Nanobody changes against a thioredoxin-like fold protein

The surface this nanobody covered was a helix and a neighbouring loop on a thioredoxin-like fold domain-containing protein from Alphaproteobacteria. It had a small hydrophobic centre ringed by acidic and basic side chains. All structures and effects on binding described here came from computation, not experiment.

Target sequence: MKLNISKFLIICIFFIFSKHEIVKAKTDEEIFLGNKDAKIIVIEYASMTCSHCANFHKEVYPKIKENYIDTNKIKFIFRDFPLDKQALFGSVLAKCAPKEKYFDFVKLILNTQKKWIASDNTFQDKLKNIGKLAGLNENKINTCFKDEQIVDNILKSRSDAEKKYNITSTPSLIINEKKYSAMSYETFEKIIESLIN

Starting nanobody: QVQLVETGGGLVQPGGSLRLSCAASGFTIDVFINGWARQVPGKGLEWVSRIFIAGSTDYQDSVKGRFTISRDNAKSTVYLQMNSLKPEDTAVYYCAKEVILGDRLQRLWGQGTQVTVSS

Co-folded model of the target and the binder:
């Protein structure tokens, strides 16, 4: 009776999928740009309300992207370090985006700070409007803003950064486990070129 | 101002158990992370455990399986159950709470409670 071979193969496939799901959940769920296997890993810690973070993404990051990310010379990771309540909600909006659009939303939220940062509680509605204009469903945004797991992941990023790297300001860069403050592209280039060569 | 008060420290023999409590006093505040850190003699301050809004937890490797963090949100209280205590767990234990004050994310610290594990 050969029915057991087919059922056994289904069980084996299911067990393999379960094992792969566990490994995938324990290894690397973090969104990155560039080369997964790059020897040089760059982590940016930023707050969505930080003007220096917006300036970094406007003036420095495009050169990093062109010369090192798009050329597969580095692995680039963005991590949340919210300094205030509004930054926390900005980070939630970015996490609400599909994974493939995450970095586009980070850039959008940082580049539009003047449109959504407010001295009162109107910032939430302003952030929601940015998300809707960028293609997110309003009900999805409302759900994300109330999602305690998304909030926990963002606050865990902040807490881990303080613990591991003693990060106290933004933007901060971690380049191969060494902490740097905000820098020019030229300084970044010197550091990376010394690590490549 | 908000004050964090730790209780439950003391002297215990190796293999013993203690339960630390940390309550906020003064007024109610929104707490995003509750945690415990310790100051071990001759070492810097090191985190021990955290509990997040959604209930996920983290532990320092040296305490995993022995320590359990929990909370009672109605009482604004966080607990640390410490089992199978070792002499190297001797430290001043501090409660930490990450909160929003004046639209800023800040960490509040308690005054500390001594835990001594000794024969």
């Amino acid at each position: 009776m050969k029915l057991n071979i087919s059922k056994f193969l289904i069980i084996c496939i299911f067990f393999i999928f379960s094992k792969h799901e566990i490994v995938k959940a324990k290894t690397d769920e973090e969104i990155f740009l560039g080369n997964k296997d790059a020897k040089i890993i760059v982590i940016e810690y930023a707050s969505m309300t930080c003007s220096h973070c917006a300036n970094f993404h406007k003036e420095v990051y495009p050169k990093i992207k062109e010369n090192y990310i798009d050329t597969n010379k580095i692995k680039f990771i963005f991590r949340d370090f919210p300094l205030d309540k509004q930054a926390l909600f900005g980070s939630v909006l970015a996490k609400c985006a599909p994974k493939e659009k995450y970095f586009d939303f980070v850039k959008l939220i940082l580049n539009t700070q003047k449109k959504w940062i407010a001295s009162d509680n109107t910032f939430q509605d302003k952030l929601k409007n940015i998300g809707k204009l960028a293609g997110l469903n309003e009900n999805k945004i409302n759900t994300c803003f109330k999602d305690e797991q998304i909030v926990d992941n963002i606050l865990k990023s902040r807490s881990d950064a303080e613990k591991k790297y003693n990060i106290t300001s933004t933007p901060s860069l971690i380049i191969n486990e060494k902490k740097y403050s905000a820098m020019s592209y030229e300084t970044f280039e010197k550091i990376i070129e010394s690590l490549i060569n | 101002q908000v004050q964090l008060v730790e209780t439950g420290g003391g002297l215990v023999q190796p293999g013993g158990s203690l339960r630390l409590s940390c309550a906020a006093s003064g007024f109610t505040i929104d707490v995003f992370i509750n945690g415990w850190a310790r100051q071990v003699p001759g070492k810097g301050l090191e985190w021990v455990s955290r509990i997040f809004i959604a209930g996920s937890t983290d532990y320092q490797d040296s305490v995993k399986g022995r320590f359990t963090i929990s909370r009672d949100n109605a009482k604004s209280t966080v607990y640390l159950q410490m089992n199978s205590l070792k002499p190297e767990d001797t430290a001043v234990y501090y409660c930490a709470k990450e909160v929003i004050l004046g639209d800023r994310l800040q960490r509040l610290w308690g005054q500390g409670t001594q835990v001594t594990v000794s024969s």

Numbering is sequential along each chain, not an antibody scheme. At the start, the binder's CDR1 covered target L88, V151 and L155, CDR2 followed the helix from target E148 to D160, and CDR3 spanned target L83 to K85 as well as R158 and E162. All changes were in the binder, and each variant was built on and compared with the running best, initially the starting design.

I53->W was a probable impairment to binding. In CDR2, the isoleucine had rested against target E148 and V151, with a backbone hydrogen bond to D152. The tryptophan variant could not be placed reliably, so a lack of room for the ring is only an inference. The change was dropped.

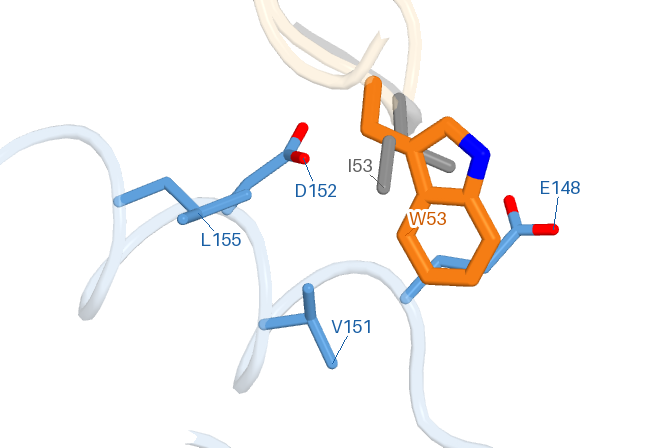
I53->W beside target E148, V151, D152 and L155, with the old side chain gray, the new one orange and target residues blue. Only one of the repeated predictions is pictured each time, with dashes for its possible hydrogen bonds; the text follows the consensus of the predictions, so the two can differ.

With I100->R in the binder, binding was predicted to weaken sharply. This CDR3 isoleucine had leaned on target K85, and without it no dependable complex emerged. Putting a positive charge beside a lysine may have turned a nonpolar contact into repulsion. I100 stayed.

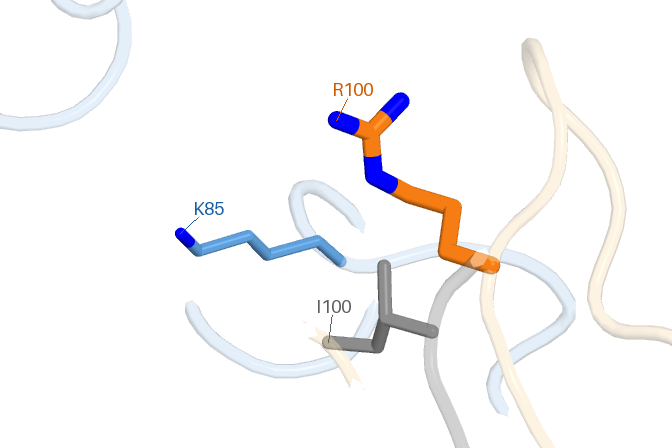
I100->R beside target K85.

The F32->L + E98->L variant's predicted affinity increased greatly. In CDR1, F32 had touched target L88, V151 and L155, whereas leucine reached only L155. In CDR3, E98 had formed a salt bridge with target R158 but sat near the like-charged E162, and L98 simply lay against R158. Binder I53 picked up target L155, while binder L105 lost R158. Relief of the acid-acid repulsion is a plausible explanation, though neither change was tested alone. This became the running best.

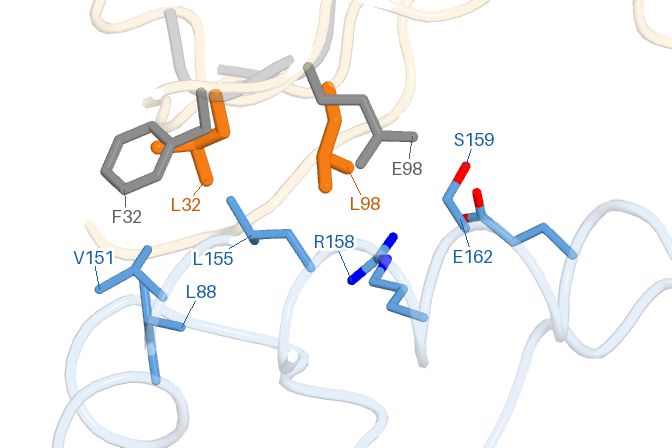
F32->L + E98->L among target L88, V151, L155, R158 and E162.

In the model, L98->Q + I100->D appeared to leave the binder far worse at binding. Q98 only grazed target R158 and E162, and D100 hardly met target K85 despite its opposite charge. Binder D103 lost its backbone hydrogen bond to K85, although binder S56 gained a bond to target D152. Nonpolar contact with the long stems of these basic residues seemed to matter more than polar pairing. Neither change was kept.

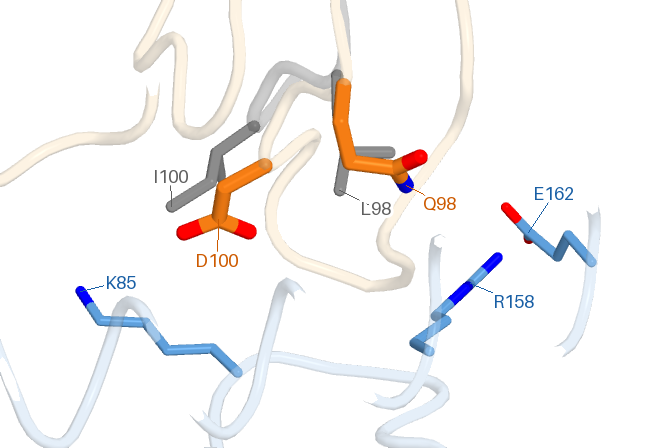
L98->Q + I100->D near target K85, R158 and E162, with the old binder laid onto the new pose.

I33->G + R107->L was a probable large impairment. Glycine removed a CDR1 contact with target L155. In CDR3, R107's salt bridge with target E162 gave way to a glancing leucine contact. Binder I53 and L98 also came off target L155 and R158, respectively, and new polar links from binder S56 and D58 did not make up the difference. The pair was discarded.

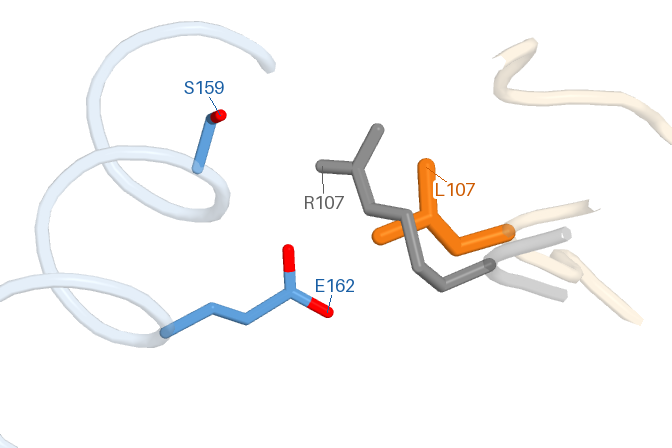
R107->L beside target S159 and E162.

When I33->F + L105->W was introduced, modelled binding weakened greatly. I33 had touched target L155, while L105 in CDR3 had nestled against target P82 and D84, pairing its backbone with L83. The variant had no trustworthy placement, perhaps because one or both rings were too bulky. The running best stood.

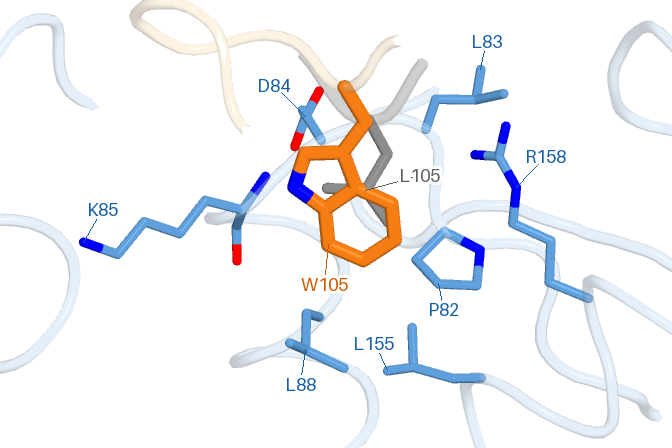
L105->W with target P82 to K85, L88, L155 and R158.

The Q106->R variant's computed affinity was roughly maintained. Neither side chain at this CDR3 position made lasting contact with the target, which probably explains why the added charge mattered so little. Q106 was retained.

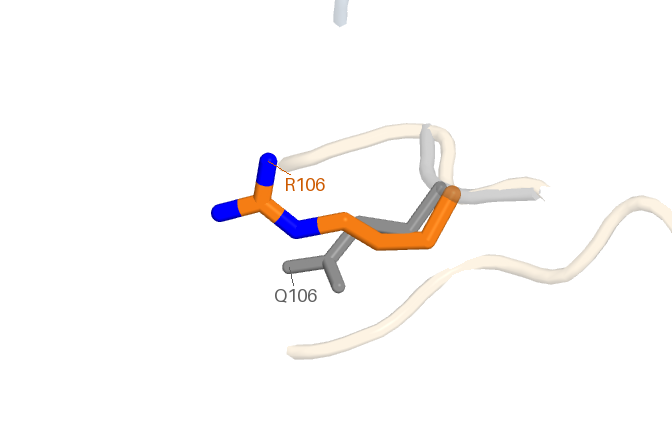
Q106->R, with no target residue close enough to be drawn.

I33->G + F52->Y appeared in the model to leave binding no better or worse. Position 33 again lost target L155, while tyrosine in CDR2 kept phenylalanine's contacts with target D152, L155 and K156. Binder S56 gained hydrogen bonds to target Q149 and D152, and binder R50 lost its bond to target S159. Glycine was tolerable here, which points suspicion at R107->L in the earlier pair, unless tyrosine was compensating. Neither change was carried forward.

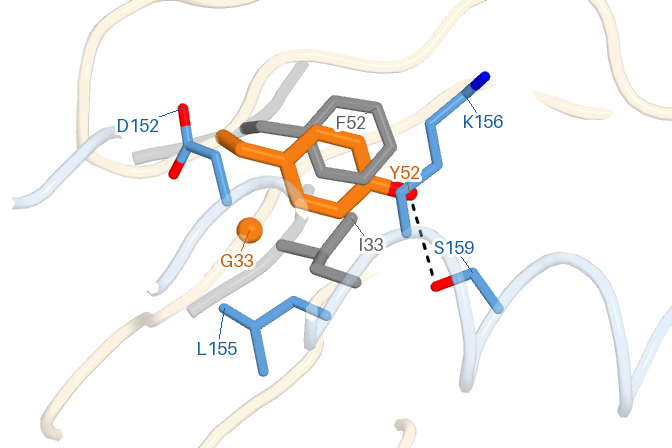
I33->G + F52->Y near target D152, L155, K156 and S159.

S56->N was a probable improvement. The CDR2 serine had only brushed target D152 in the running best, whereas asparagine hydrogen-bonded to target Q149 and D152. Its longer reach and its amide, which can both donate and accept hydrogen bonds, likely suited this polar edge. Made alone, the change could take the credit, and it joined the running best.

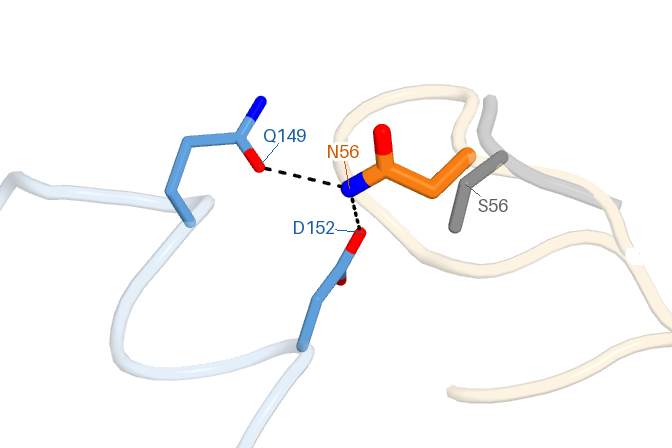
S56->N beside target Q149 and D152.

With I53->R + R107->L introduced, binding was expected to weaken markedly. R53 kept the backbone bond to target D152 but lost isoleucine's packing against E148 and L155. L107 gave up arginine's hydrogen bond to target S159 and its salt bridge with E162. Either loss could have been responsible, and both changes were rejected.

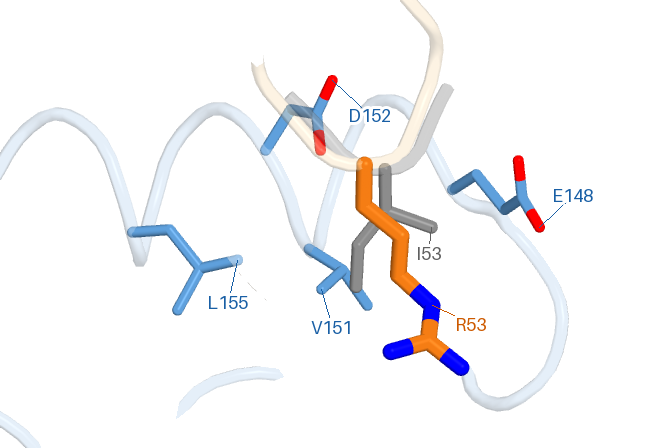
I53->R beside target E148, V151, D152 and L155.

The F52->Y + R107->Y variant's predicted affinity increased. Y52 preserved the contacts with target D152, L155 and K156, and added packing and a hydrogen bond at S159. Y107 replaced arginine's links to target S159 and E162 by lying against E162 and hydrogen-bonding to it. Binder L32, A54 and L105 gained packing, while binder W47 left target K163. Binder R50 lost its bond to S159 but also its proximity to the like-charged K156. A ring tipped with a hydroxyl plausibly suited both sites, and the pair entered the running best together.

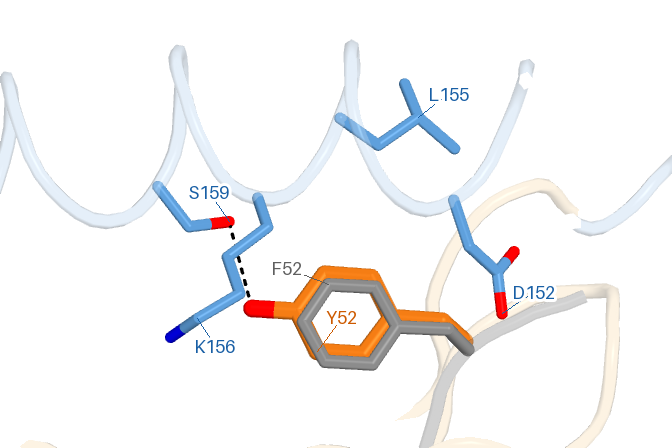
F52->Y beside target D152, L155, K156 and S159.

In the model, A54->K + L105->N left the binder much worse at binding. A54 in CDR2 had fitted against target E148, Q149 and D152, but lysine found no stable partner despite the nearby acids. The binder docked differently, with N105 meeting target E148 instead of the P82 to D84 loop. Losing either close fit may have unseated it, and the pair was set aside.

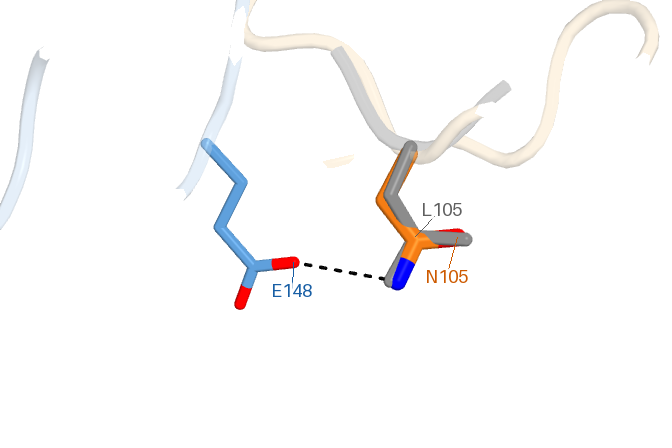
L105->N beside target E148, with the old binder laid onto the new pose.

R104->E was a probable severe impairment. Both side chains at this CDR3 position only skimmed target L83 and D84, so direct contacts did not explain the result. Elsewhere, binder L32 lost target L88, binder I53 traded V151 for L155, and binder D58 gained a salt bridge with K156. Another acid near binder D103 and target D84 may have been unfavourable. R104 stayed.

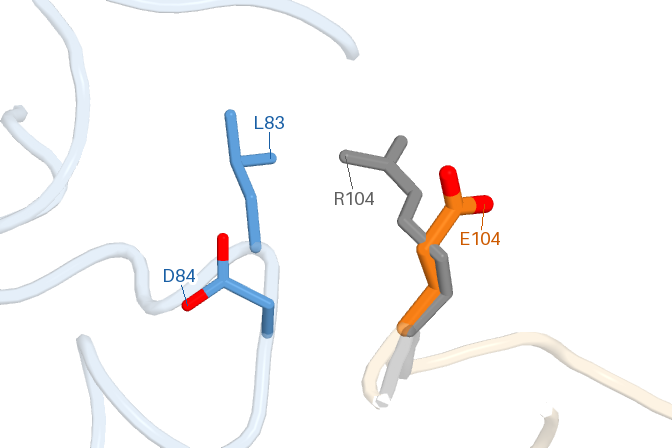
R104->E near target L83 and D84.

With I53->V + L105->M, binding was predicted to stay about the same. Valine reproduced isoleucine's contacts with target E148, V151 and D152. Methionine kept leucine's hold on the target loop and also reached L88 and R158, while binder L32 lost L88. These conservative swaps brought no clear benefit and were not adopted.

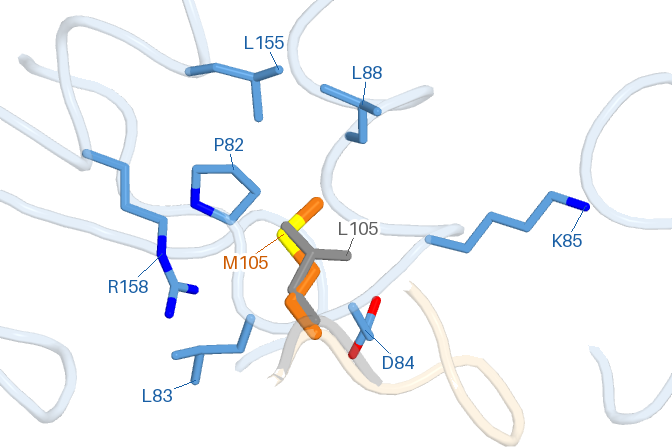
L105->M with target P82 to K85, L88, L155 and R158.

The I53->M + L105->P variant's modelled affinity decreased steeply. The binder moved away from the helix and loop contacts these positions had made, putting M53 against target F105, L108 and A134, and P105 against target K115. Proline lacks a backbone NH and restricts loop shape, so it may have disrupted the pairing with target L83, though methionine could have contributed. The running best was unchanged.

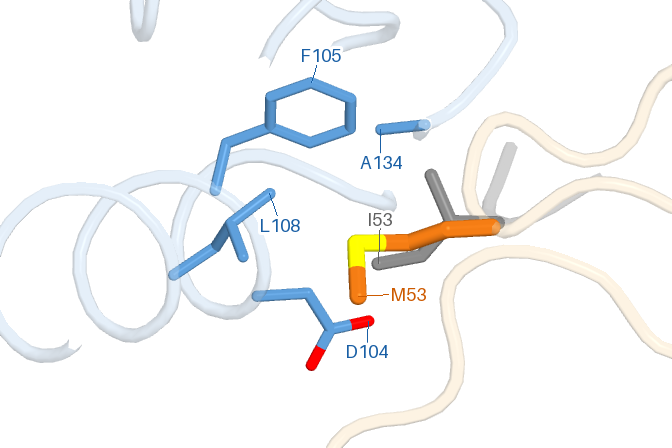
I53->M near target D104, F105, L108 and A134, with the old binder laid onto the new pose.

G55->S + Y107->F appeared to make the binder worse at binding in the model. Position 55 in CDR2 remained at the fringe of target D152. Phenylalanine lost tyrosine's hydrogen bond and close packing with target E162, while binder Y52 and I53 lost packing against S159 and V151, respectively. The missing hydroxyl was the likelier cause, although it was not isolated. Both changes were dropped.

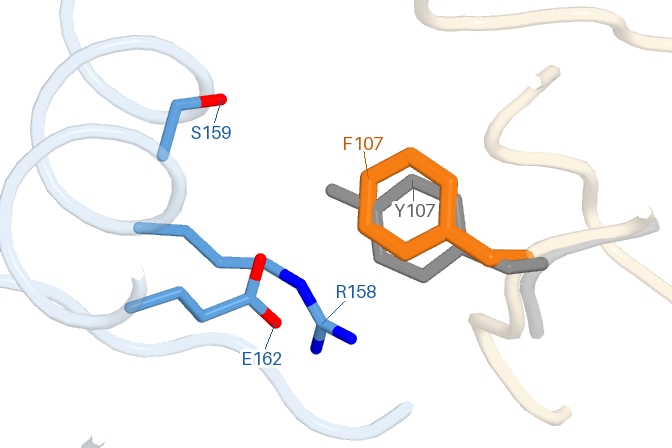
Y107->F beside target R158, S159 and E162.

A54->S + L105->I was a probable major impairment. Serine exchanged alanine's packing against target Q149 and D152 for hydrogen bonds, and isoleucine kept the loop contacts while adding target R158. Binder W47 regained target K163, but binder L32 lost L88 and binder Y52 lost its hold on S159. The local contacts did not explain so large a drop, though these more distant losses may have contributed. The pair was not kept.

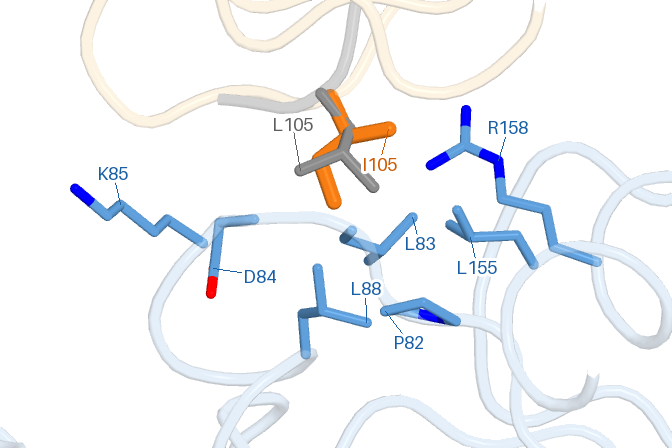
L105->I with target P82 to K85, L88, L155 and R158.

The best design overall carried F32->L + F52->Y + S56->N + E98->L + R107->Y. It was predicted to bind far better than the start, with a confidently modelled interface.

Final nanobody: QVQLVETGGGLVQPGGSLRLSCAASGFTIDVLINGWARQVPGKGLEWVSRIYIAGNTDYQDSVKGRFTISRDNAKSTVYLQMNSLKPEDTAVYYCAKLVILGDRLQYLWGQGTQVTVSS

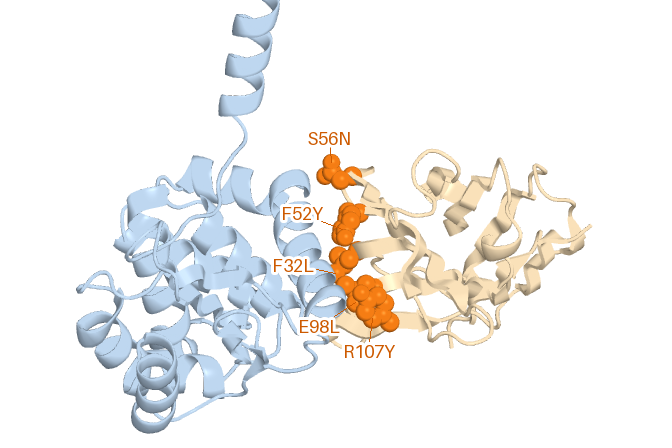
The whole final complex, with the target pale blue, the binder pale orange and side chains that differ from the start as orange spheres.

For this target, the predictions favoured moderately sized aliphatic side chains through the middle of the interface: binder L32 and I33 over target L155, isoleucine or valine at 53 against V151, and L98 and I100 along R158 and K85. Leucine or methionine at binder 105 suited the target loop, where the backbones of binder 103 and 105 paired with K85 and L83. Around the rim, they favoured neutral hydrogen-bonding groups: binder N56 for target Q149 and D152, Y52 for S159, and Y107 for E162. Binder A54 and R104 were best left alone.

The predictions argued against tryptophan at binder 53, charge at 100 and an acid at 104. With less certainty, because the changes came in pairs, they also disfavoured a polar residue at 98, long side chains at 53, a large ring at 33, aromatic, polar, beta-branched or proline replacements at 105, and a side chain at 107 unable to hydrogen-bond to target E162.